# Fitting an antibody Fv to a polyhydroxyalkanoic acid system protein

A surface built largely from β-strands, with arginine, lysine and aromatic side chains close together, poses a mixed chemical problem. A binder must accommodate charges, cover nonpolar groups and replace the hydrogen bonds that polar atoms would otherwise make with water. Here the surface belonged to a polyhydroxyalkanoic acid system protein from Gammaproteobacteria, and the binder was an antibody Fv.

Target sequence: MFLATINIQRSHQLPLDEIKQKAEQLAQNLTQRIGGRYRWQGDTVHYTYTGVKARIDCGESDILIDINLSFLASVFRGTIEEEVRETLDKHLT

Starting Fv: VH: QVQLQQSGTELKKPGASVKISCKATGYSVYDNFMEWIKQRPGHGLEWIGEILPSYGYTNYNENFKGKATFTANTSSNTVYMQLSSLTSEDSAVYYCARLDLDETHLYWGQGTLVTVSA VL: DIVMTQSQKFMSTSVGDRVSVTCKASQNIGDYLAWYQEKPGQSPKTLIYSASNRLSGVPDRFTGSASGTDFTLTITNVQSEDLAEYFCQQLYSYPLTFGGGTKLEIK

Modelled complex:
């Protein structure tokens, strides 16, 4: 069961292929900092690590990020939020 | 010590269904992905999909949506795949496999032969 | 879907030889590739993960390498027990597709 949820939505005016490149960079950074892996499904990136499941939905005008953390994975919350917000702030302002 | 034990050989008629079990020992299926793979003679390996019981998460290869359904019984540490509306194309060996999150590869069960014949 | 192509369906070799099994991805998959060995009458087992890393207990005569989207499993000093079918699998994008397989025969 998940004990914590992070939900982030940001608007953008980038082409879909460009927002997908940013989403992949975010997933790669999470993998590097925390571990785990990511996989594509259409315009969605699925990131998974023990006790962490994230979904990054790339839309034509927005990006939706939903992250679910188990009790034991809550130690990663700060790192995950920092990485997500840094990536979005850097690339979508 | 990690072992995946699958249920035995199945002989079925077209139109029937079959439910294959995959019992894990040495780890918990609750927090781990279980993959399902189809192997037809001469046709190689096809990824059917995966289940992660803790999240109620399933992801099916589009070619198997409507054909395969994954369920889990975490109290018995067992994952199941049901195949519906069987045809001769469903005759194959079916594997369950644990996907290792750290090493990005599979640990395989022994396989279950399903034969569909009139 | 990412297509994984193993263009050689069959290969024949002799004990002591060197062989290379190839696998080509239809797009960039990074190093998210595994190699599996299926011996007659046995279920598949992992040889290589992340394109080049040998799983513990796999003989060092098995080597994985990559160049762009071309992946190679090299077996040196082939032994009779290497009689098997070899498969690649990409783990980059759903569905997690496999190559068609390469059957290695030992004379």
């Amino acid at each position: 069961m998940f004990l914590a949820t992070i939900n982030i939505q940001r608007s953008h005016q980038l082409p879909l292929d460009e927002i997908k490149q940013k989403a992949e960079q975010l997933a790669q950074n999470l993998t590097q900092r925390i571990g785990g892996r990511y996989r594509w499904q259409g315009d969605t990136v699925h990131y998974t690590y023990t006790g962490v499941k994230a979904r990054i939905d790339c839309g034509e005008s927005d990006i939706l990020i939903d992250i679910n953390l188990s009790f034991l994975a809550s130690v990663f919350r700060g790192t995950i939020e920092e990485e997500v917000r840094e990536t979005l702030d850097k690339h979508l302002t | 010590q990690v072992q995946l034990q699958q249920s035995g050989t199945e002989l079925k008629k077209p139109g029937a269904s079959v439910k294959i079990s995959c019992k894990a020992t040495g780890y918990s299926v609750y927090d781990n992905f279980m993959e399902w793979i189809k192997q037809r003679p001469g046709h190689g390996l096809e990824w059917i999909g995966e289940i992660l019981p803790s999240y109620g998460y399933t992801n099916y290869n589009e070619n198997f949506k409507g054909k395969a359904t994954f369920t889990a019984n975490t109290s018995s540490n067992t994952v199941y795949m049901q195949l519906s509306s069987l045809t001769s194309e469903d005759s194959a060996v079916y594997y369950c496999a644990r996907l290792d999150l750290d090493e990005t590869h599979l640990y395989w069960g022994q396989g279950t032969l399903v034969t569909v014949s009139a | 879907d990412i297509v994984m192509t193993q263009s050689q369906k069959f290969m024949s070799t002799s004990v002591g030889d060197r062989v290379s099994v190839t696998c080509k991805a239809s797009q960039n998959i990074g190093d998210y590739l595994a190699w599996y060995q299926e011996k007659p009458g046995q279920s598949p087992k992992t040889l290589i993960y992340s394109a080049s890393n040998r799983l513990s207990g796999v003989p060092d005569r098995f080597t994985g390498s990559a160049s762009g989207t071309d992946f190679t499993l090299t077996i040196t000093n082939v032994q009779s027990e290497d009689l098997a079918e070899y498969f690649c699998q990409q783990l980059y994008s759903y569905p997690l597709t496999f190559g068609g397989g390469t059957k290695l025969e030992i004379k």

All structures and outcomes were computed rather than measured, with each mutation judged from the predicted interface. Numbering runs sequentially along each chain and follows no antibody convention. Binder residues are marked VH or VL, and each variant was made from the current lead and compared with it.

1. VH Y55I, in CDR-H2, was strongly disfavored by the calculation. The tyrosine had rested against target F2, whereas the variant could not be placed on the target with confidence. A shorter, branched side chain may have been a poor substitute for the ring. The starting design remained the current lead.

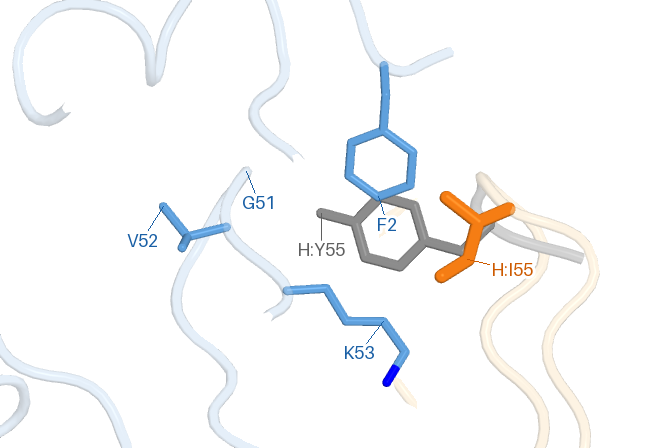
VH Y55I overlaid on the earlier pose, with the old side chain gray, the new one orange, and target F2, G51, V52 and K53 blue. Throughout, dashed lines are the polar contacts of just the one model drawn; the description keeps to bonds found in a majority of the models.

2. With VH E50Y, also in CDR-H2, predicted affinity decreased sharply. The glutamate had formed a salt bridge with target R39, which a neutral, bulkier tyrosine cannot reproduce. That loss was a plausible cause, although no reliable binding geometry emerged to confirm it. The glutamate was retained.

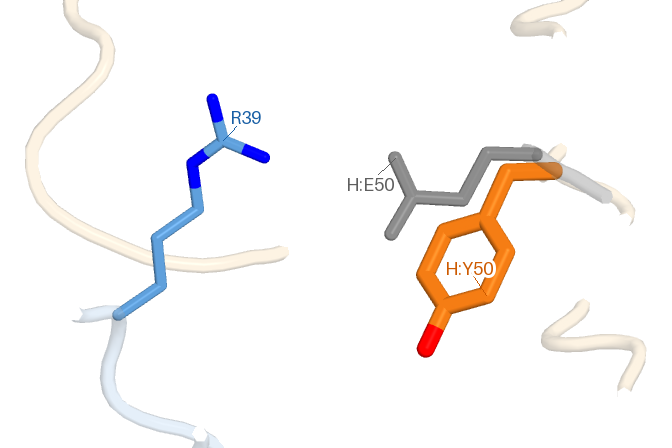
VH E50Y overlaid on the earlier pose, beside target R39.

3. VH T104V, in CDR-H3, underperformed badly in silico and was set aside. The threonine had lain against target R37, and the variant's placement was uncertain. Valine has nearly the same shape but carries a methyl in place of the hydroxyl, suggesting that polarity mattered while this position adjoined the arginine.

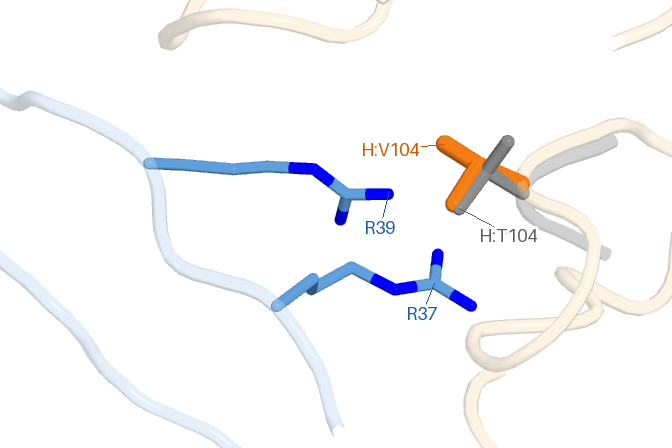
VH T104V overlaid on the earlier pose, with target R37 and R39.

4. VL Y92V, in CDR-L3, was expected to be a much weaker binder. The tyrosine had hydrogen-bonded to target E24 and nestled against E24, Y38 and W40, while its backbone paired with that of W40. The variant gave no dependable complex and was dropped. Valine probably lacked the reach and the hydroxyl to serve this patch.

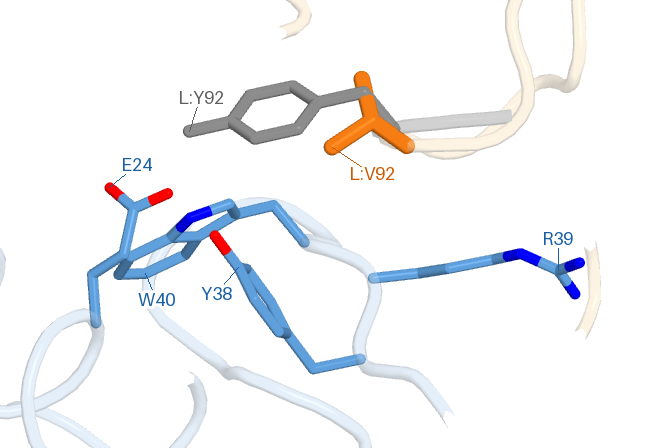
VL Y92V overlaid on the earlier pose, with target E24, Y38, R39 and W40.

5. VH D100G, in CDR-H3, was favored by the calculation and became the current lead. The aspartate had made no persistent target contact, and the glycine only grazed target R39, so direct contacts did not explain the gain. Removing the side chain may have let the loop settle more comfortably against the target.

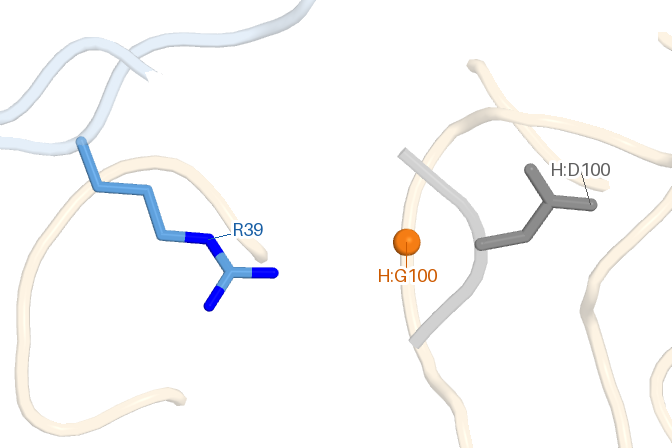
VH D100G near target R39, with the earlier binder overlaid on the new pose.

6. Predicted affinity increased with VL G30N, in CDR-L1. The glycine had no lasting contact with the target, whereas the asparagine hydrogen-bonded to target E24. An amide can donate to a carboxylate without adding charge, which likely accounted for the benefit. The mutation was carried forward alongside VH D100G.

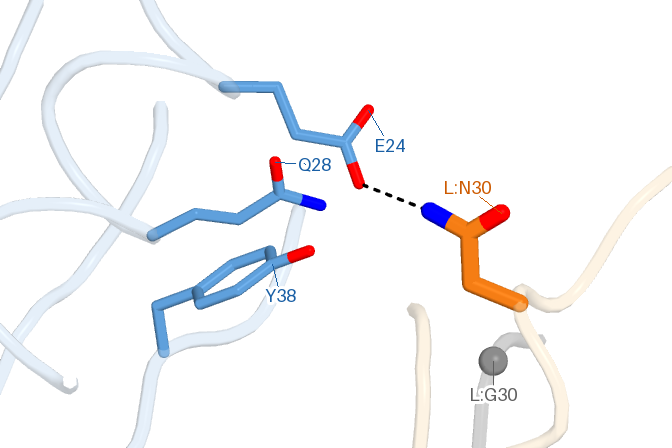
VL G30N with target E24, Q28 and Y38.

7. VH Y55I, now made in the updated lead, was expected to hurt greatly. Here the tyrosine lay against target F2, G51, V52 and K53 and hydrogen-bonded to the backbone of G51 and V52. Isoleucine kept much of the packing but lost those bonds, suggesting that nonpolar contact alone was insufficient. A new salt bridge between VH E35 and target R37 did not compensate, and the tyrosine stayed.

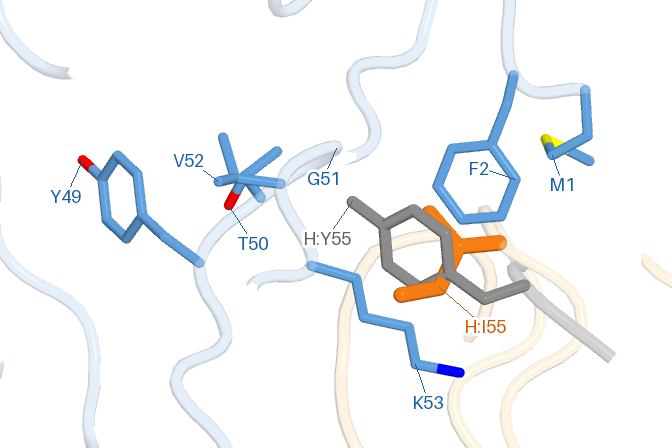
VH Y55I with target M1, F2 and the stretch from Y49 to K53.

8. VH L99S + VH T104V + VL Y32K + VL L55A outperformed the current lead in silico and replaced it. In CDR-H3, VH L99 had only brushed target R37 and R39, whereas serine hydrogen-bonded to R37. VL K32 leaned on target Y38 as the tyrosine had. Elsewhere, VL N30 gained a hydrogen bond to Y38, and VH Y57 lost its contact with target K53. Neither VL position 55 nor VH position 104 steadily engaged the target before or after, which may explain why VH T104V could now be accommodated. The serine's bond was a plausible contributor, but no single mutation could be credited.

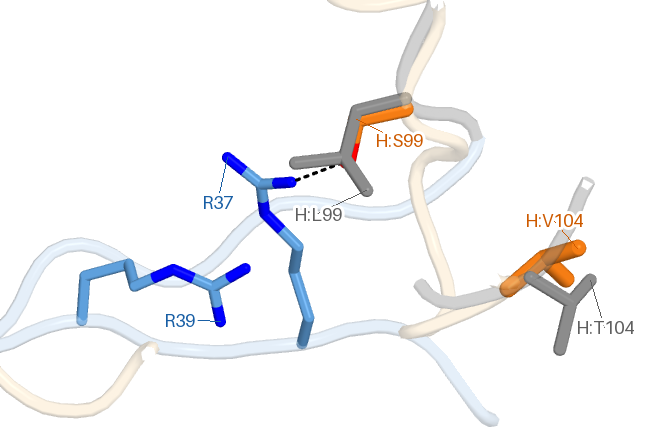
VH L99S + VH T104V with target R37 and R39.

9. The calculation weighed VL Y92T and heavily disfavored it. Threonine preserved the backbone pairing with target W40 but lost the tyrosine's packing and other hydrogen bonds with E24 and W40. The bonds from VH N59 to target Q41 and from VL N30 to target Y38 also disappeared, although VL Y94 gained one to target R37. Together with the valine variant, this suggested that a small, branched residue could not replace the ring and its hydroxyl. The current lead was unchanged.

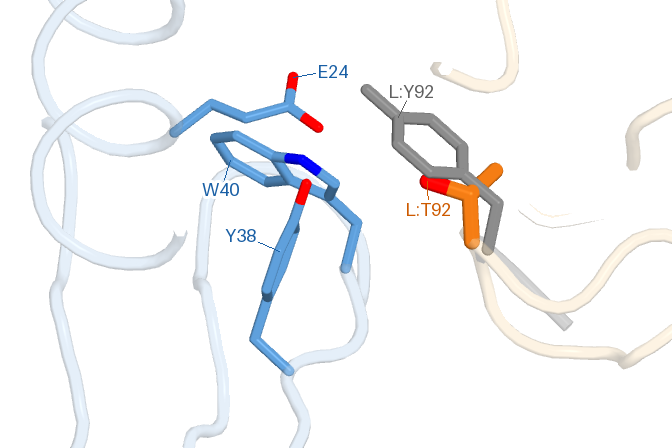
VL Y92T with target E24, Y38 and W40.

10. For VH F33L + VH E103D + VL N30D + VL L91I, predicted affinity decreased steeply, and the set was discarded. VL D30 put a negative charge beside target E24, where asparagine had hydrogen-bonded to E24 and Y38. VH L33 still touched target T48 but no longer R37, VL I91 lost a backbone hydrogen bond to target R39, and VH D103 stayed against R37. Despite some new packing elsewhere, VH E50 lost its salt bridge, by then with R37, and VH Y55 lost bonds to the target backbone. Charge repulsion was a likely contributor, though it was not tested alone.

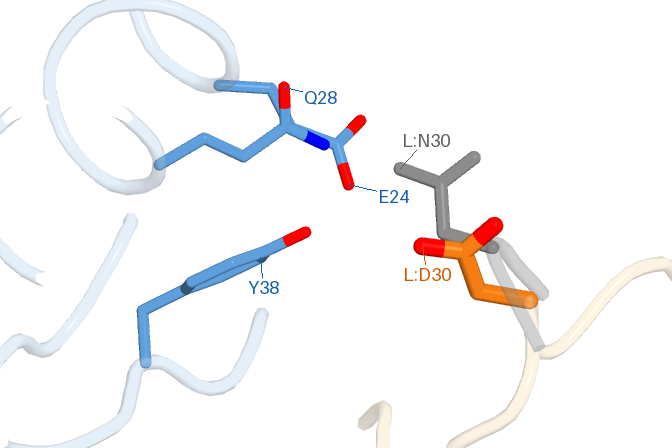
VL N30D with target E24, Q28 and Y38.

11. VH D102Q, in CDR-H3, left predicted affinity about the same and was not adopted. Both residues sat against target G36. Since a longer, neutral amide served as well as the carboxylate, this contact apparently did not depend on charge.

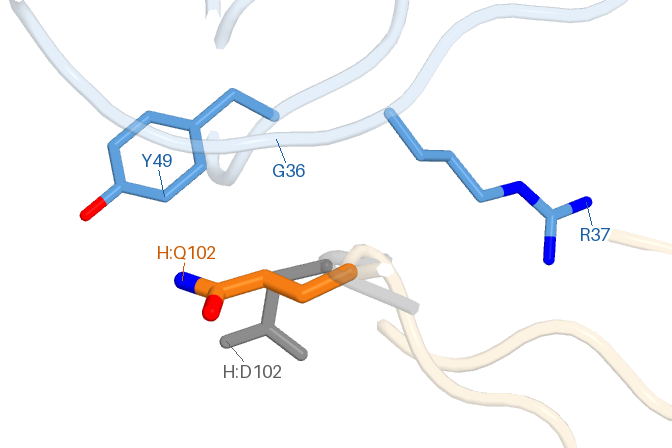
VH D102Q with target G36, R37 and Y49.

12. VH S54P, in CDR-H2, performed on a par with the current lead in silico. Serine had only skimmed target M1, and proline made no consistent contact. Neighboring VH Y55 gained contact with M1 but lost its packing against target K53 and its bonds to the backbone of Y49 and V52, while VH Y57 picked up K53. These shifts may have offset one another, and the serine was kept.

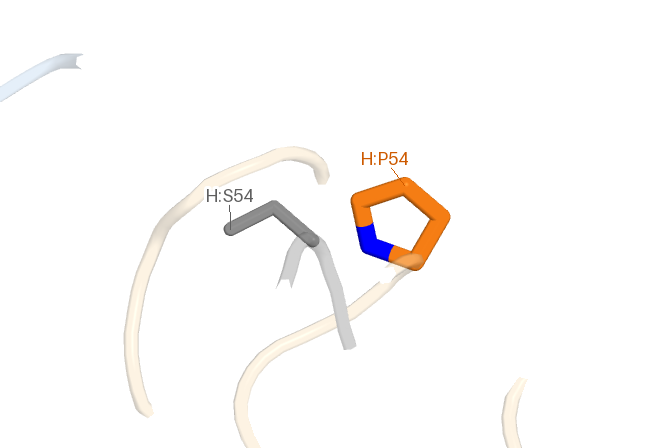
VH S54P, with no target residue near enough to be drawn.

13. VH E103D, alone this time, was expected neither to help nor to hurt. Like glutamate, aspartate lay against target R37, and it added a salt bridge to R39, while VH Y55 lost contact with target K53. A new ion pair may barely repay the cost of shedding water. The mutation was not kept, but it seemed unlikely to have caused the decline in variant 10 by itself.

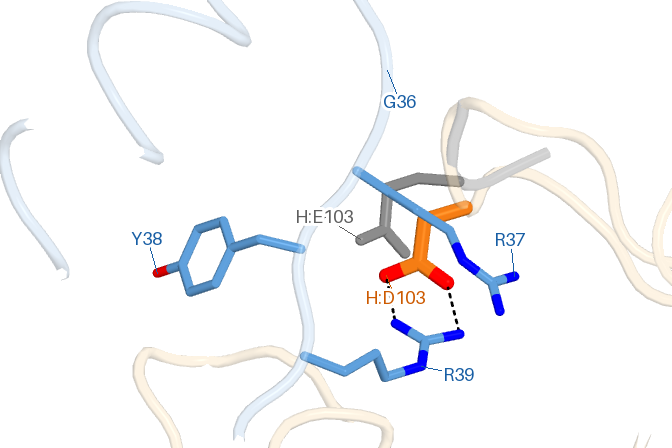
VH E103D with target G36, R37, Y38 and R39.

14. With VH Y55D, predicted affinity was essentially unchanged, and the current lead stood. Aspartate gave up the tyrosine's contacts with target F2 and T48 and its bonds to the backbone of Y49, G51 and V52. However, it stayed against K53 and formed a salt bridge with it. Given the isoleucine results in earlier leads, this position appeared to need a polar interaction more than a ring as such.

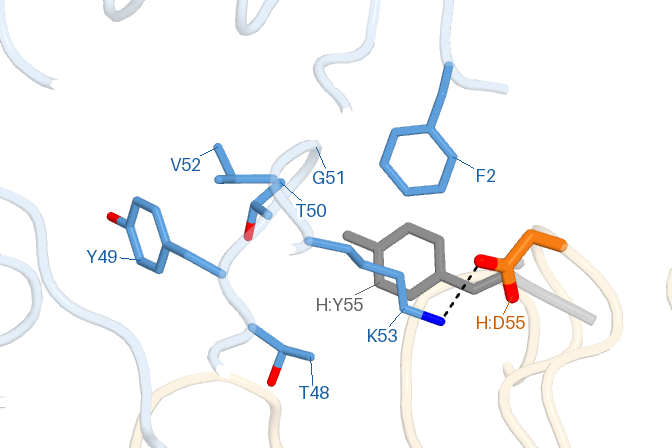
VH Y55D with target F2 and the stretch from T48 to K53.

15. VH F33D, in CDR-H1, was neither favored nor disfavored by the calculation. Phenylalanine's packing against target R37 and T48 gave way to a salt bridge with R37. Among other shifts, VH E35 gained a salt bridge to target R39, VH E50 lost its own to R37, and VL L91 lost its backbone bond to R39. The charged network seemed to have exchanged partners without net benefit, and the phenylalanine remained.

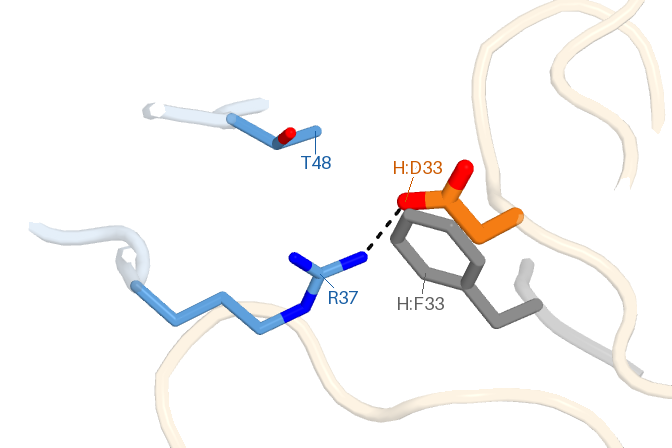
VH F33D with target R37 and T48.

16. VL S52T, in CDR-L2, was expected to bind about as well as the current lead. Neither residue held a contact with the target, so the added methyl group presumably had little to act on. It was not carried forward.

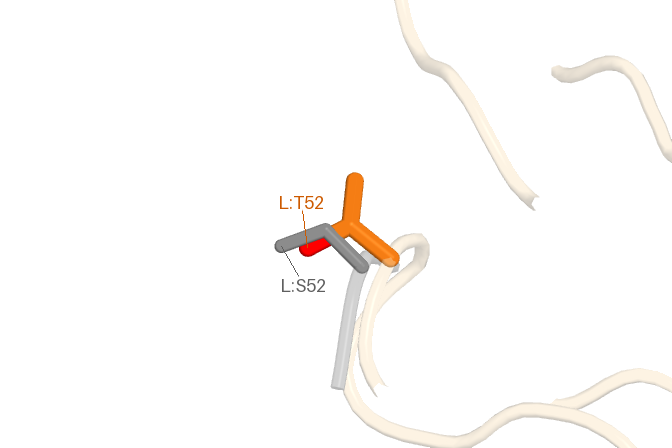
VL S52T, with no target residue close enough to appear.

The best design overall was variant 8, which was expected to be a much stronger binder than the starting Fv. It carried VH L99S + VH D100G + VH T104V + VL G30N + VL Y32K + VL L55A.

Final Fv: VH: QVQLQQSGTELKKPGASVKISCKATGYSVYDNFMEWIKQRPGHGLEWIGEILPSYGYTNYNENFKGKATFTANTSSNTVYMQLSSLTSEDSAVYYCARSGLDEVHLYWGQGTLVTVSA VL: DIVMTQSQKFMSTSVGDRVSVTCKASQNINDKLAWYQEKPGQSPKTLIYSASNRASGVPDRFTGSASGTDFTLTITNVQSEDLAEYFCQQLYSYPLTFGGGTKLEIK

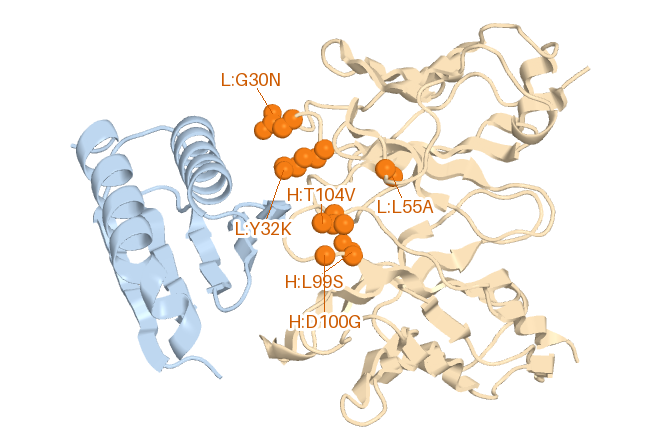
The whole final complex, with the target pale blue, the binder pale orange, and side chains that differ from the start as orange spheres.

The predictions favor a binder that surrounds target R37 and R39 with polar partners. In the final model, acidic VH E50 paired with R37, as did the small VH S99 and the backbones of VH G100 and L101 through hydrogen bonds. VH F33 and E103 packed against the same arginine, and either could become aspartate without predicted gain or loss. Target R39 met the backbone of VL L91 and lay against VL Y94.

Around target E24, Y38 and W40, the predictions favor tyrosine at VL 92 and a neutral hydrogen-bond donor at VL 30, with VL Y92 and Y94 both pairing with the W40 backbone. At VH 55 they favor a side chain capable of polar contact, either tyrosine reaching the target backbone from Y49 to V52 or aspartate pairing with target K53.

The calculations argue against isoleucine at VH 55, small branched residues at VL 92 and tyrosine in place of the acid at VH 50. Less certainly, they also argue against a negative charge at VL 30, and against valine at VH 104 when that position lies against target R37.